Target, a linear amide C-N hydrolase from Vibrio (possibly one domain of it): MKENHRKFSTKFRANDRISTYFNFLELLTMCTRIVYQTNSEKFITGRGMDWNDPTSKFAVIALPRGLKQSGGNYENALTWTSKYGSVFTAMYDSASSDGLNEAGLAANALYFAEADYGDYTKSEKPVISVGAWTQYFLDNFATVKEAVDAMREPEFVICAPALANGRAATAHVSLSDEQGDSAILEYINGELVIHHGNQYTVMTNSPTFDEQLAINSYWKLVGGNRMLPGTINAADRFVRVDYFLESTPKFEDGAPAVAAAMSIMRSIGVPLGMEDPDHPNISATLWRSLADHSNKTYYLESSRQPGLFWVDLNKVDLNEGAPIVGTVVDGPAAFGDVSESLSPMKMITWM

Starting design, an 87-residue minibinder: MEEYRKIMDILVEAGKKLNAPESVKLNVYAALTALYQYYAYYESPLAEKYREELKRKARDLYADVDELGVDEELAEKLKEAAEILMR

Here is the predicted structure of the unmutated complex.
Amino acid sequence: MKENHRKFSTKFRANDRISTYFNFLELLTMCTRIVYQTNSEKFITGRGMDWNDPTSKFAVIALPRGLKQSGGNYENALTWTSKYGSVFTAMYDSASSDGLNEAGLAANALYFAEADYGDYTKSEKPVISVGAWTQYFLDNFATVKEAVDAMREPEFVICAPALANGRAATAHVSLSDEQGDSAILEYINGELVIHHGNQYTVMTNSPTFDEQLAINSYWKLVGGNRMLPGTINAADRFVRVDYFLESTPKFEDGAPAVAAAMSIMRSIGVPLGMEDPDHPNISATLWRSLADHSNKTYYLESSRQPGLFWVDLNKVDLNEGAPIVGTVVDGPAAFGDVSESLSPMKMITWM
Amino acid sequence: MEEYRKIMDILVEAGKKLNAPESVKLNVYAALTALYQYYAYYESPLAEKYREELKRKARDLYADVDELGVDEELAEKLKEAAEILMR
Repeated sequence: MKENHRKFSTKFRANDRISTYFNFLELLTMCTRIVYQTNSEKFITGRGMDWNDPTSKFAVIALPRGLKQSGGNYENALTWTSKYGSVFTAMYDSASSDGLNEAGLAANALYFAEADYGDYTKSEKPVISVGAWTQYFLDNFATVKEAVDAMREPEFVICAPALANGRAATAHVSLSDEQGDSAILEYINGELVIHHGNQYTVMTNSPTFDEQLAINSYWKLVGGNRMLPGTINAADRFVRVDYFLESTPKFEDGAPAVAAAMSIMRSIGVPLGMEDPDHPNISATLWRSLADHSNKTYYLESSRQPGLFWVDLNKVDLNEGAPIVGTVVDGPAAFGDVSESLSPMKMITWM
Repeated sequence: MEEYRKIMDILVEAGKKLNAPESVKLNVYAALTALYQYYAYYESPLAEKYREELKRKARDLYADVDELGVDEELAEKLKEAAEILMR
């Protein structure tokens, strides 16, 4: 057998490990983010976390204003003090993956194998862990425009340390706000590429955002509503959810719109335990979140237990000096409105 | 594989600059999508199927490059890219 997939797999793993386009396992690490619009010009950002470690630990944590933050364990770490309180989902007790602040800004970090932040050791700027990058936005900005303006000349450099599962923590970030503005932030070849505009309502993983826009244009031209790509790959999920956003009515603000946004997020879910004969650890959807911008409410639905819980930031003490509080995602208390039943937690050290 | 990454960049640039009818734009986007699919399935038993599909889309692109409405320099890059992909 001269040309079998085992031969190509070995060659790809041995020769192409440096190139992020050629690592097939990294292409199977999957996440999806959307911005859904209601019939009253209000918005809900949805995010699915698809991950290949089913034992991953997640917690939803609320942080007050005035909290002193460090960008990580670096000699020249970036420091800041939070201007806004927020709620976010912590991953591995070391990273902020997804969240909403009291001003209505949402930030979502999705795995992105191609991310190239450059060499932070060659810069005199302060260092921030990629695990703190979304929290930096949630802590400091009220709008996408403010955040984008700050990032056009960033005062820090990013480091991507290894995650607890041994992978490099490479990500790109989406931002969305109460006015429906949006931005996609990708470090490509050491340079920050920003797509800023309210038309950018979808982000997944690889390939780059410009490449996904081109792929989506192909499917629009050949299929429209008749032929959608059906795989769990990031570009296929981008195309499907972009179509579903366009095709779903703009429902009324409140429960109808929340239900609609969640329905779209469920449509691109990856079943637990799904396998490919050549790739036994396909990322499954572990949870879905919604950030209801105007109502300042953060919803989370775990795939590992049937149920939905949420935190209404209007019900959480966000005053300077308030305790850090949260709940474990797959815990017995993670059901319904948990805003007033969160437990004290220790601050995460960003890694 | 650096060569294929460079080709992807050329196809993205062409997609941004296309000033042609939708049927002609299709060939640039089709080649880009086929290249992505080949890499997405590189370790799969289906890799050869996707490689053959990429060759077909590259031939279609090569045939239409002069009708894409892009400048002469980009047109030459697209012809060279398509020739590489057809191998």

The site centers on a helical stretch of the target, from Asp210 to Val222, with Pro207 and Ala235 nearby. The binder's first helix faces the acidic end of this stretch, and its second helix lies along the largely nonpolar remainder. All structures and binding outcomes here are computational estimates, and none has been measured.

## Trial 1: position 8

Changing binder Met8 to Phe is predicted to diminish binding sharply. Met8, in the first helix, rests against target Glu211, whereas the variant cannot be placed reliably on the target. A flexible methionine may fit beside this glutamate where a rigid ring cannot.

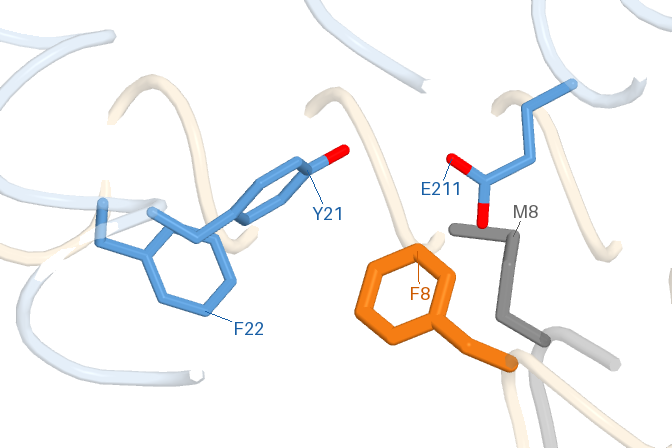
Met8 to Phe, with the old side chain in gray, the new one in orange, and target Tyr21, Phe22 and Glu211 in blue. Here and below, any dashes link polar atoms that lie close in one sampled model; the text counts only contacts that most of the models share.

## Trial 2: position 16

Lys16 to Ile ranks far worse. The first-helix lysine lies against target Asp210 and forms a salt bridge with it. Isoleucine is shorter and uncharged, and the loss of that pairing plausibly explains why no dependable complex emerges.

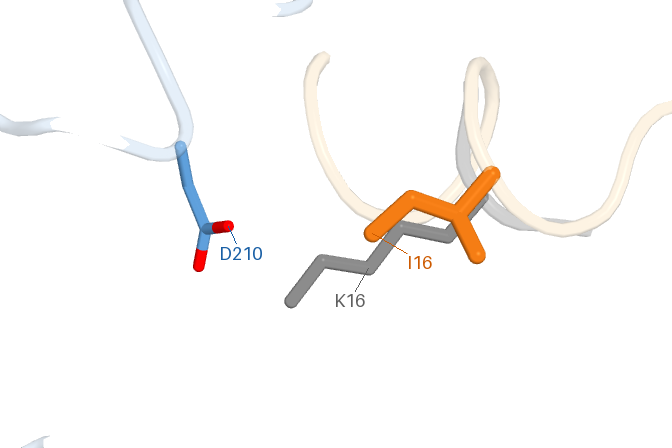
Lys16 to Ile, beside target Asp210.

## Trial 3: positions 5, 29 and 42

Together, Arg5 to Ala, Tyr29 to Phe and Tyr42 to Val are strongly disfavored by the calculation. Binder Tyr29, in the second helix, covers target Ala214, Ser217, Tyr218 and Leu221. Arg5 has no consistent partner, and Tyr42 only grazes target Phe12. Phenylalanine keeps the ring at 29 but drops its hydroxyl, though the variant's uncertain placement cannot be pinned on any one substitution.

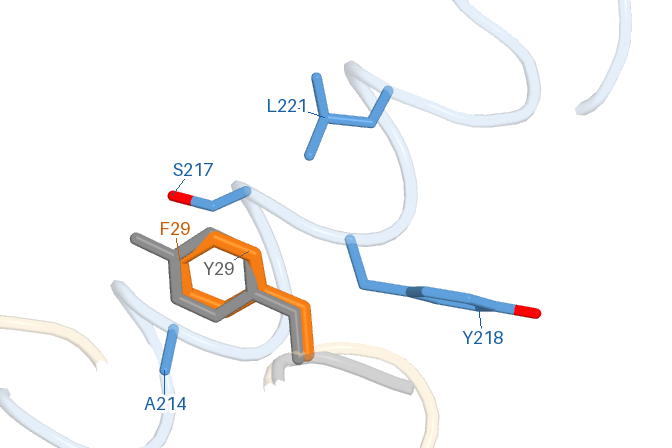
Tyr29 to Phe, overlaid on the earlier pose, with target Ala214, Ser217, Tyr218 and Leu221.

## Trial 4: position 30

Ala30 to Ile is computed to be highly unfavorable. In the second helix, the alanine's methyl group meets target Tyr218. The variant has no trustworthy binding geometry, which suggests too little room beside that ring for a branched side chain.

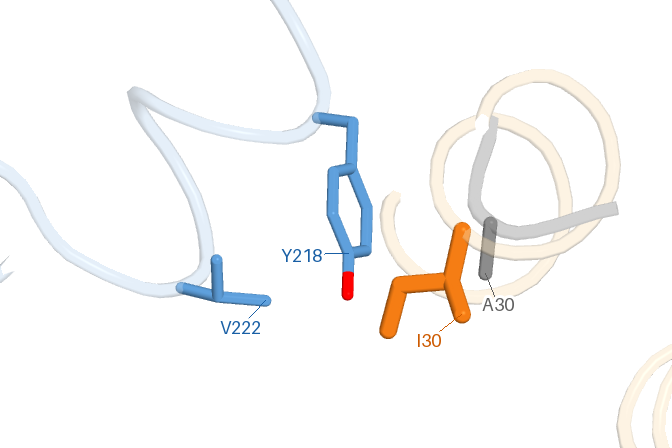
Ala30 to Ile, overlaid on the earlier pose, with target Tyr218 and Val222.

## Trial 5: position 22

For Glu22 to Gln, the prediction is greatly diminished binding. This second-helix glutamate leans on target Leu221, with no salt bridge across the interface. Glutamine has nearly the same shape without the charge, yet the variant finds no settled position. The contacts do not explain why.

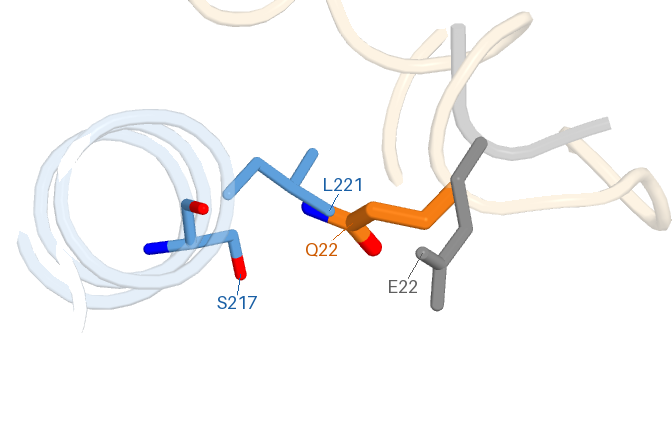
Glu22 to Gln, overlaid on the earlier pose, with target Ser217 and Leu221.

## Trial 6: position 33

Thr33 to Ser ranks much worse. From the second helix, Thr33 nestles against target Ile215 and Tyr218. Serine keeps the hydroxyl but lacks the methyl group, and the complex becomes uncertain. That methyl probably fills a small nonpolar space.

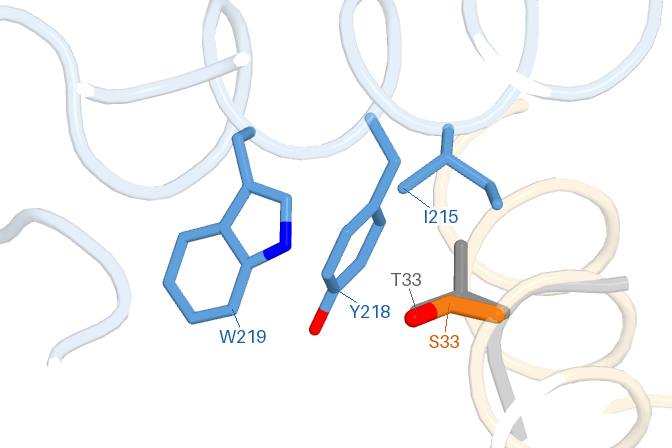
Thr33 to Ser, with target Ile215, Tyr218 and Trp219.

## Trial 7: position 41

The calculation disfavors Tyr41 to Leu. At the end of the second helix, Tyr41 only brushes target Phe24, Thr231 and Asn233, but the variant is not placed convincingly. Leucine cannot form side-chain hydrogen bonds and may suit these partly polar neighbors less well.

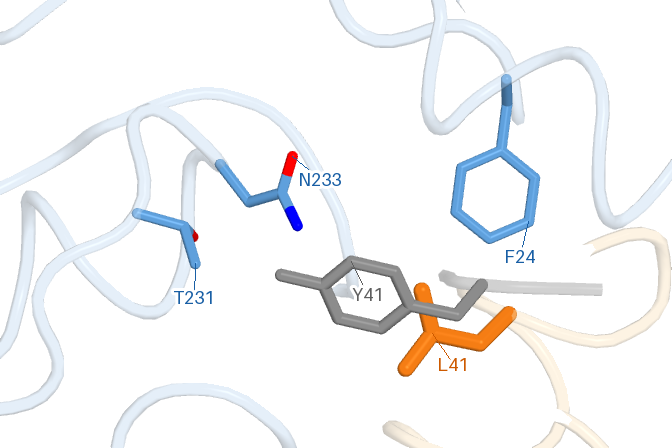
Tyr41 to Leu, with target Phe24, Thr231 and Asn233.

## Trial 8: position 39

Tyr39 to Glu is computed to be unfavorable. This second-helix tyrosine makes glancing contact with target Phe22, Phe24 and Leu27. A carboxylate is likely a poor match for such nonpolar company, and the variant yields no reliable complex. The starting sequence remains the best design so far.

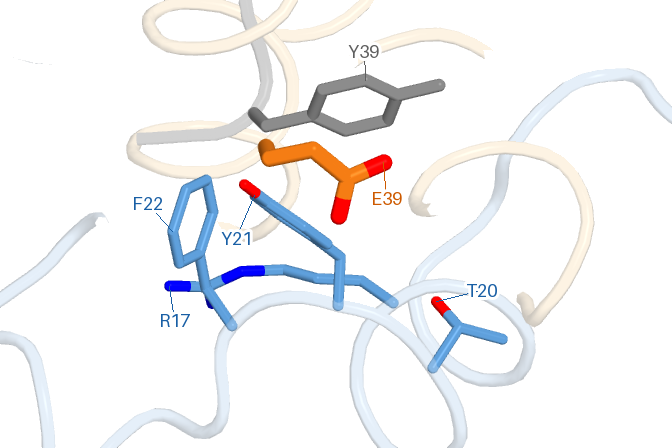
Tyr39 to Glu, with target Arg17, Thr20, Tyr21 and Phe22.

## Trial 9: position 2

Glu2 to Ser is predicted to boost binding. Glu2, in the binder's N-terminal loop, has no lasting target contact, and serine merely skims target Ile18. However, the binder shifts, and its Tyr41 gains a hydrogen bond to target Thr231. The benefit may be indirect, perhaps because serine is well suited to capping the start of a helix. Ser2 is carried forward in the new best design so far.

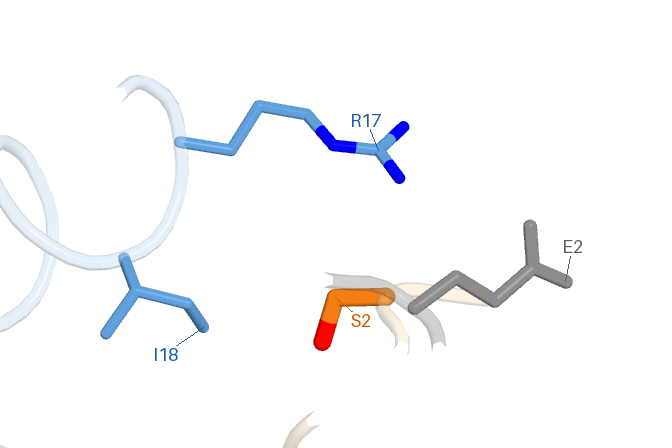
Glu2 to Ser, with target Arg17 and Ile18.

## Trial 10: position 22

Glu22 to Met is heavily disfavored by the calculation. Methionine might seem a natural partner for target Leu221, which the glutamate touches, but no credible arrangement results. Since glutamine also fares poorly, the negative charge may matter in a way the contacts do not reveal.

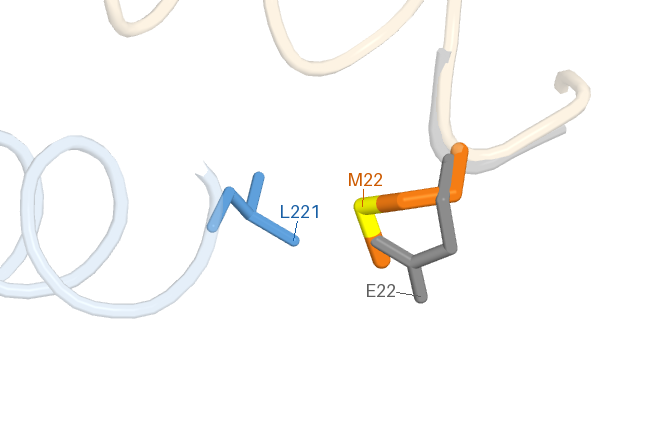
Glu22 to Met, overlaid on the earlier pose, with target Leu221.

## Trial 11: positions 8, 43 and 84

The combination of Met8 to Gly, Glu43 to Asp and Ile84 to Glu ranks far worse. Gly8 retains little of methionine's contact with target Glu211. In a binder loop, Glu43 forms a salt bridge to target Arg6 and a hydrogen bond to target Asn23, and the shorter aspartate loses both. In the fourth helix, position 84 trades nonpolar contact with target Phe12 for a salt bridge to target Arg17.

The binder also moves, exchanging other contacts. The new salt bridge apparently does not offset the losses, whose separate costs are unknown.

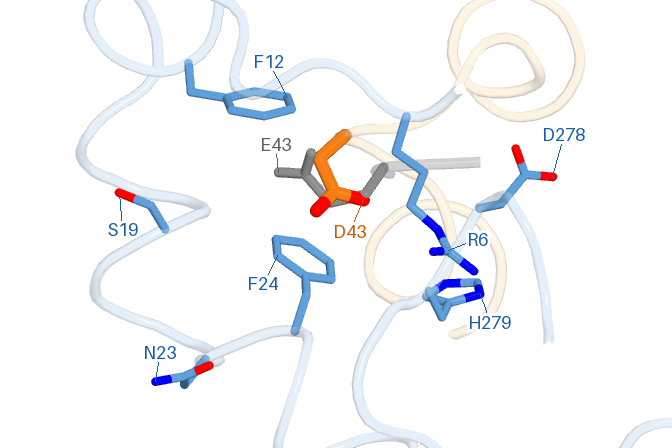
Glu43 to Asp, with target residues including Arg6, Phe12, Asn23, Phe24 and Asp278.

## Trial 12: positions 5, 22 and 48

Arg5 to Leu, Glu22 to Lys and Glu48 to Lys are jointly predicted to diminish binding severely, and the docking becomes uncertain. In the best design so far, first-helix Arg5 forms salt bridges with target Glu114 and Glu211, which leucine cannot do. Lys22 reverses a charge at an already sensitive position, while Glu48, in the third helix, has no regular target partner. The changes at 5 and 22 are both plausible causes.

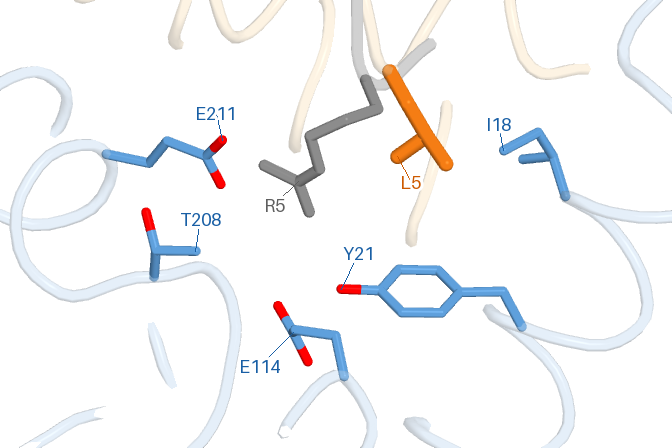
Arg5 to Leu, overlaid on the earlier pose, with target Ile18, Tyr21, Glu114, Thr208 and Glu211.

## Trial 13: positions 36, 42 and 85

With Tyr36 to Ile, Tyr42 to Phe and Leu85 to Ala, the computed outcome is very unfavorable. Binder Tyr36 spans target Pro207, Ile215 and Ala235. Loop residue Tyr42 lies along target Arg6 and Lys7 and hydrogen-bonds to the latter's backbone, while fourth-helix Leu85 meets target Phe12. The substitutions remove a ring, a hydroxyl and nonpolar bulk, respectively, and any of these losses could leave the complex as poorly defined as it is.

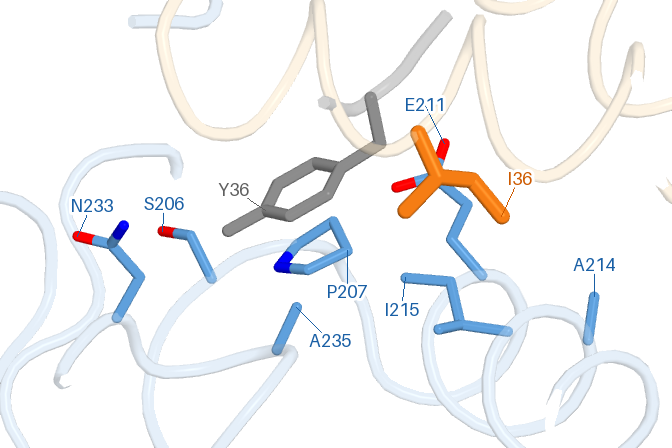
Tyr36 to Ile, with target residues including Pro207, Ile215 and Ala235.

## Trial 14: positions 32, 35 and 40

Leu32 to Val, Leu35 to Met and Ala40 to Leu, all in the second helix, are favored by the calculation. Val32 keeps leucine's contact with target Ala214 but gives up target Ile215. Position 35 still only grazes target Phe12, and position 40 stays peripheral, near target Asn233.

The larger change is a repositioning that brings binder Tyr4 and Tyr38 against target Phe12. In exchange, binder Tyr4 leaves target Ile18, binder Leu26 leaves target Val222, and binder Tyr41 loses its hydrogen bond to target Thr231. Better burial of the Phe12 ring may explain the gain, though no single substitution can be credited. All three join Ser2 in the best design so far.

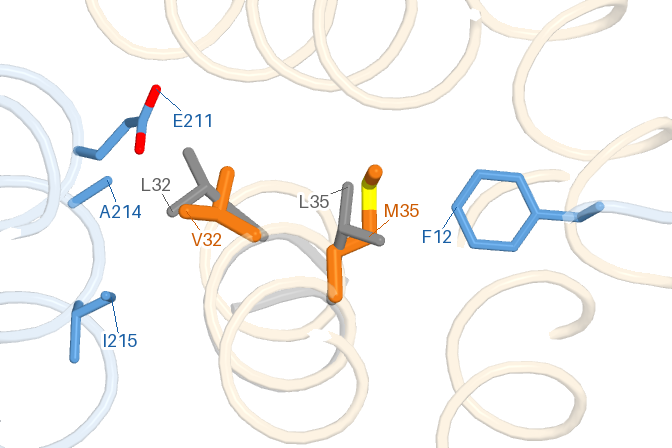
Leu32 to Val and Leu35 to Met, with target Phe12, Glu211, Ala214 and Ile215.

## Trial 15: positions 4, 29 and 54

Tyr4 to Ile, Tyr29 to Leu and Leu54 to Trp together rank much worse, with no dependable placement. First-helix Tyr4 and third-helix Leu54 both flank target Phe12, so removing one ring and adding a bulkier one may distort the fit. Leucine at 29 also offers less surface to the target patch around Tyr218. These effects cannot be separated.

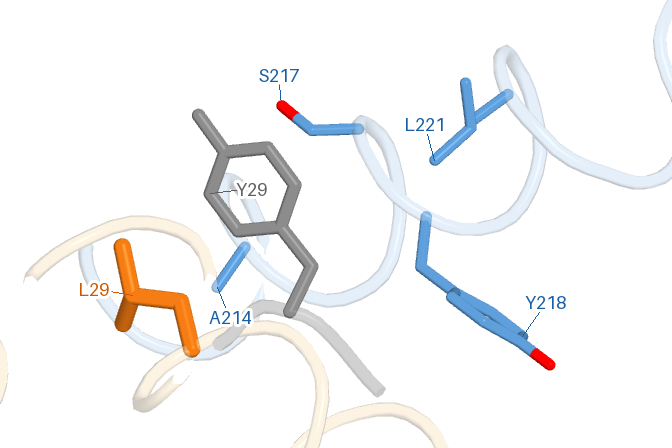
Tyr29 to Leu, with target Ala214, Ser217, Tyr218 and Leu221.

## Trial 16: positions 4, 41 and 85

Combining Tyr4 to Lys, Tyr41 to Ala and Leu85 to His is predicted to diminish binding greatly. Binder Tyr4 and Leu85 both contact target Phe12, and their replacements are more polar. Binder Tyr41 now hydrogen-bonds to target Asn233, which alanine's side chain cannot do. Either kind of loss could account for the unresolved complex.

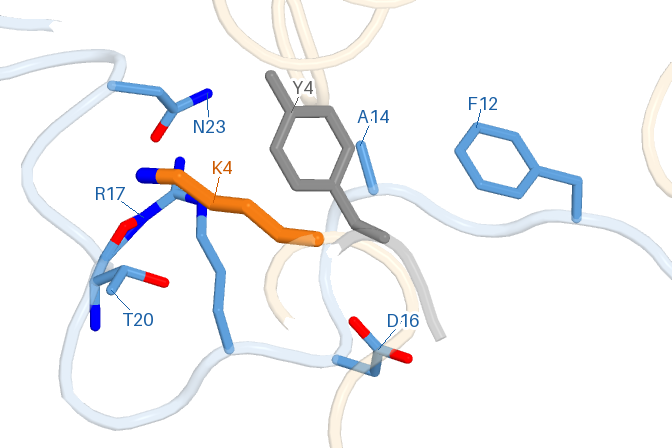
Tyr4 to Lys, overlaid on the earlier pose, with target residues including Phe12, Ala14 and Arg17.

## Trial 17: position 26

The calculation strongly disfavors Leu26 to Pro. Binder Leu26 lies against target Tyr218 and Leu221, and proline keeps only the Leu221 contact. The binder shifts, and its Glu3 loses touch with target Phe12. Lacking a backbone NH, proline may also disturb the second helix.

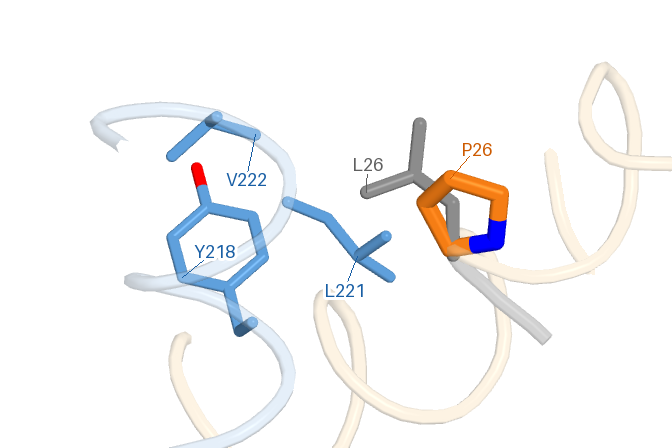
Leu26 to Pro, with target Tyr218, Leu221 and Val222.

## The resulting design

The best design overall carries Glu2 to Ser, Leu32 to Val, Leu35 to Met and Ala40 to Leu. It ranks far better than the start, and its interface is predicted with confidence.

Final sequence: MSEYRKIMDILVEAGKKLNAPESVKLNVYAAVTAMYQYYLYYESPLAEKYREELKRKARDLYADVDELGVDEELAEKLKEAAEILMR

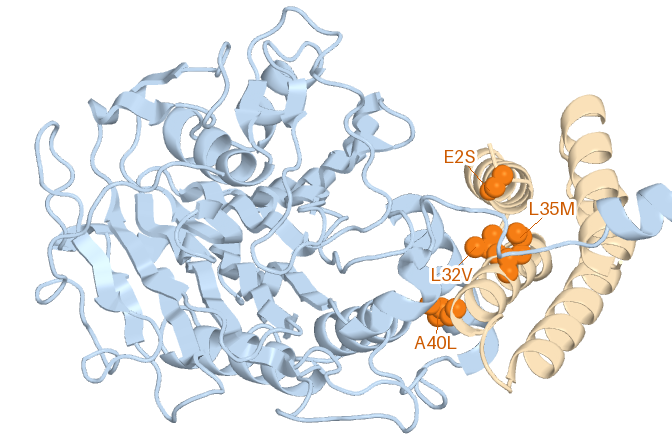
The final complex, with the target in pale blue, the binder in pale orange, and side chains that differ from the start as orange spheres.

Against the target's helical stretch, the predictions favor a closely fitted second helix, with leucine at 26, a small alanine at 30 and a methyl-bearing threonine at 33, all meeting target Tyr218. Binder Tyr29 and Tyr36 add broad contacts, although neither is tested alone. At the acidic end, the favored design pairs its Lys16 with target Asp210 and its Arg5 with target Glu211, with a flexible Met8 alongside.

Target Phe12 appears to be another anchor, surrounded by mostly aromatic and aliphatic binder side chains, including Tyr4, Ile7, Tyr38, Leu54, Ile84 and Leu85. The evidence here comes from combined substitutions. The predictions also favor serine at 2, glutamate at 22 and tyrosines at 39 and 41, which in the final model hydrogen-bond to the target's Thr20 backbone and Asn233, respectively.

They argue against extra bulk at binder positions 8 and 30, proline at 26, trimming Thr33, removing the charge at 16 or 22, and probably placing more polar side chains around target Phe12.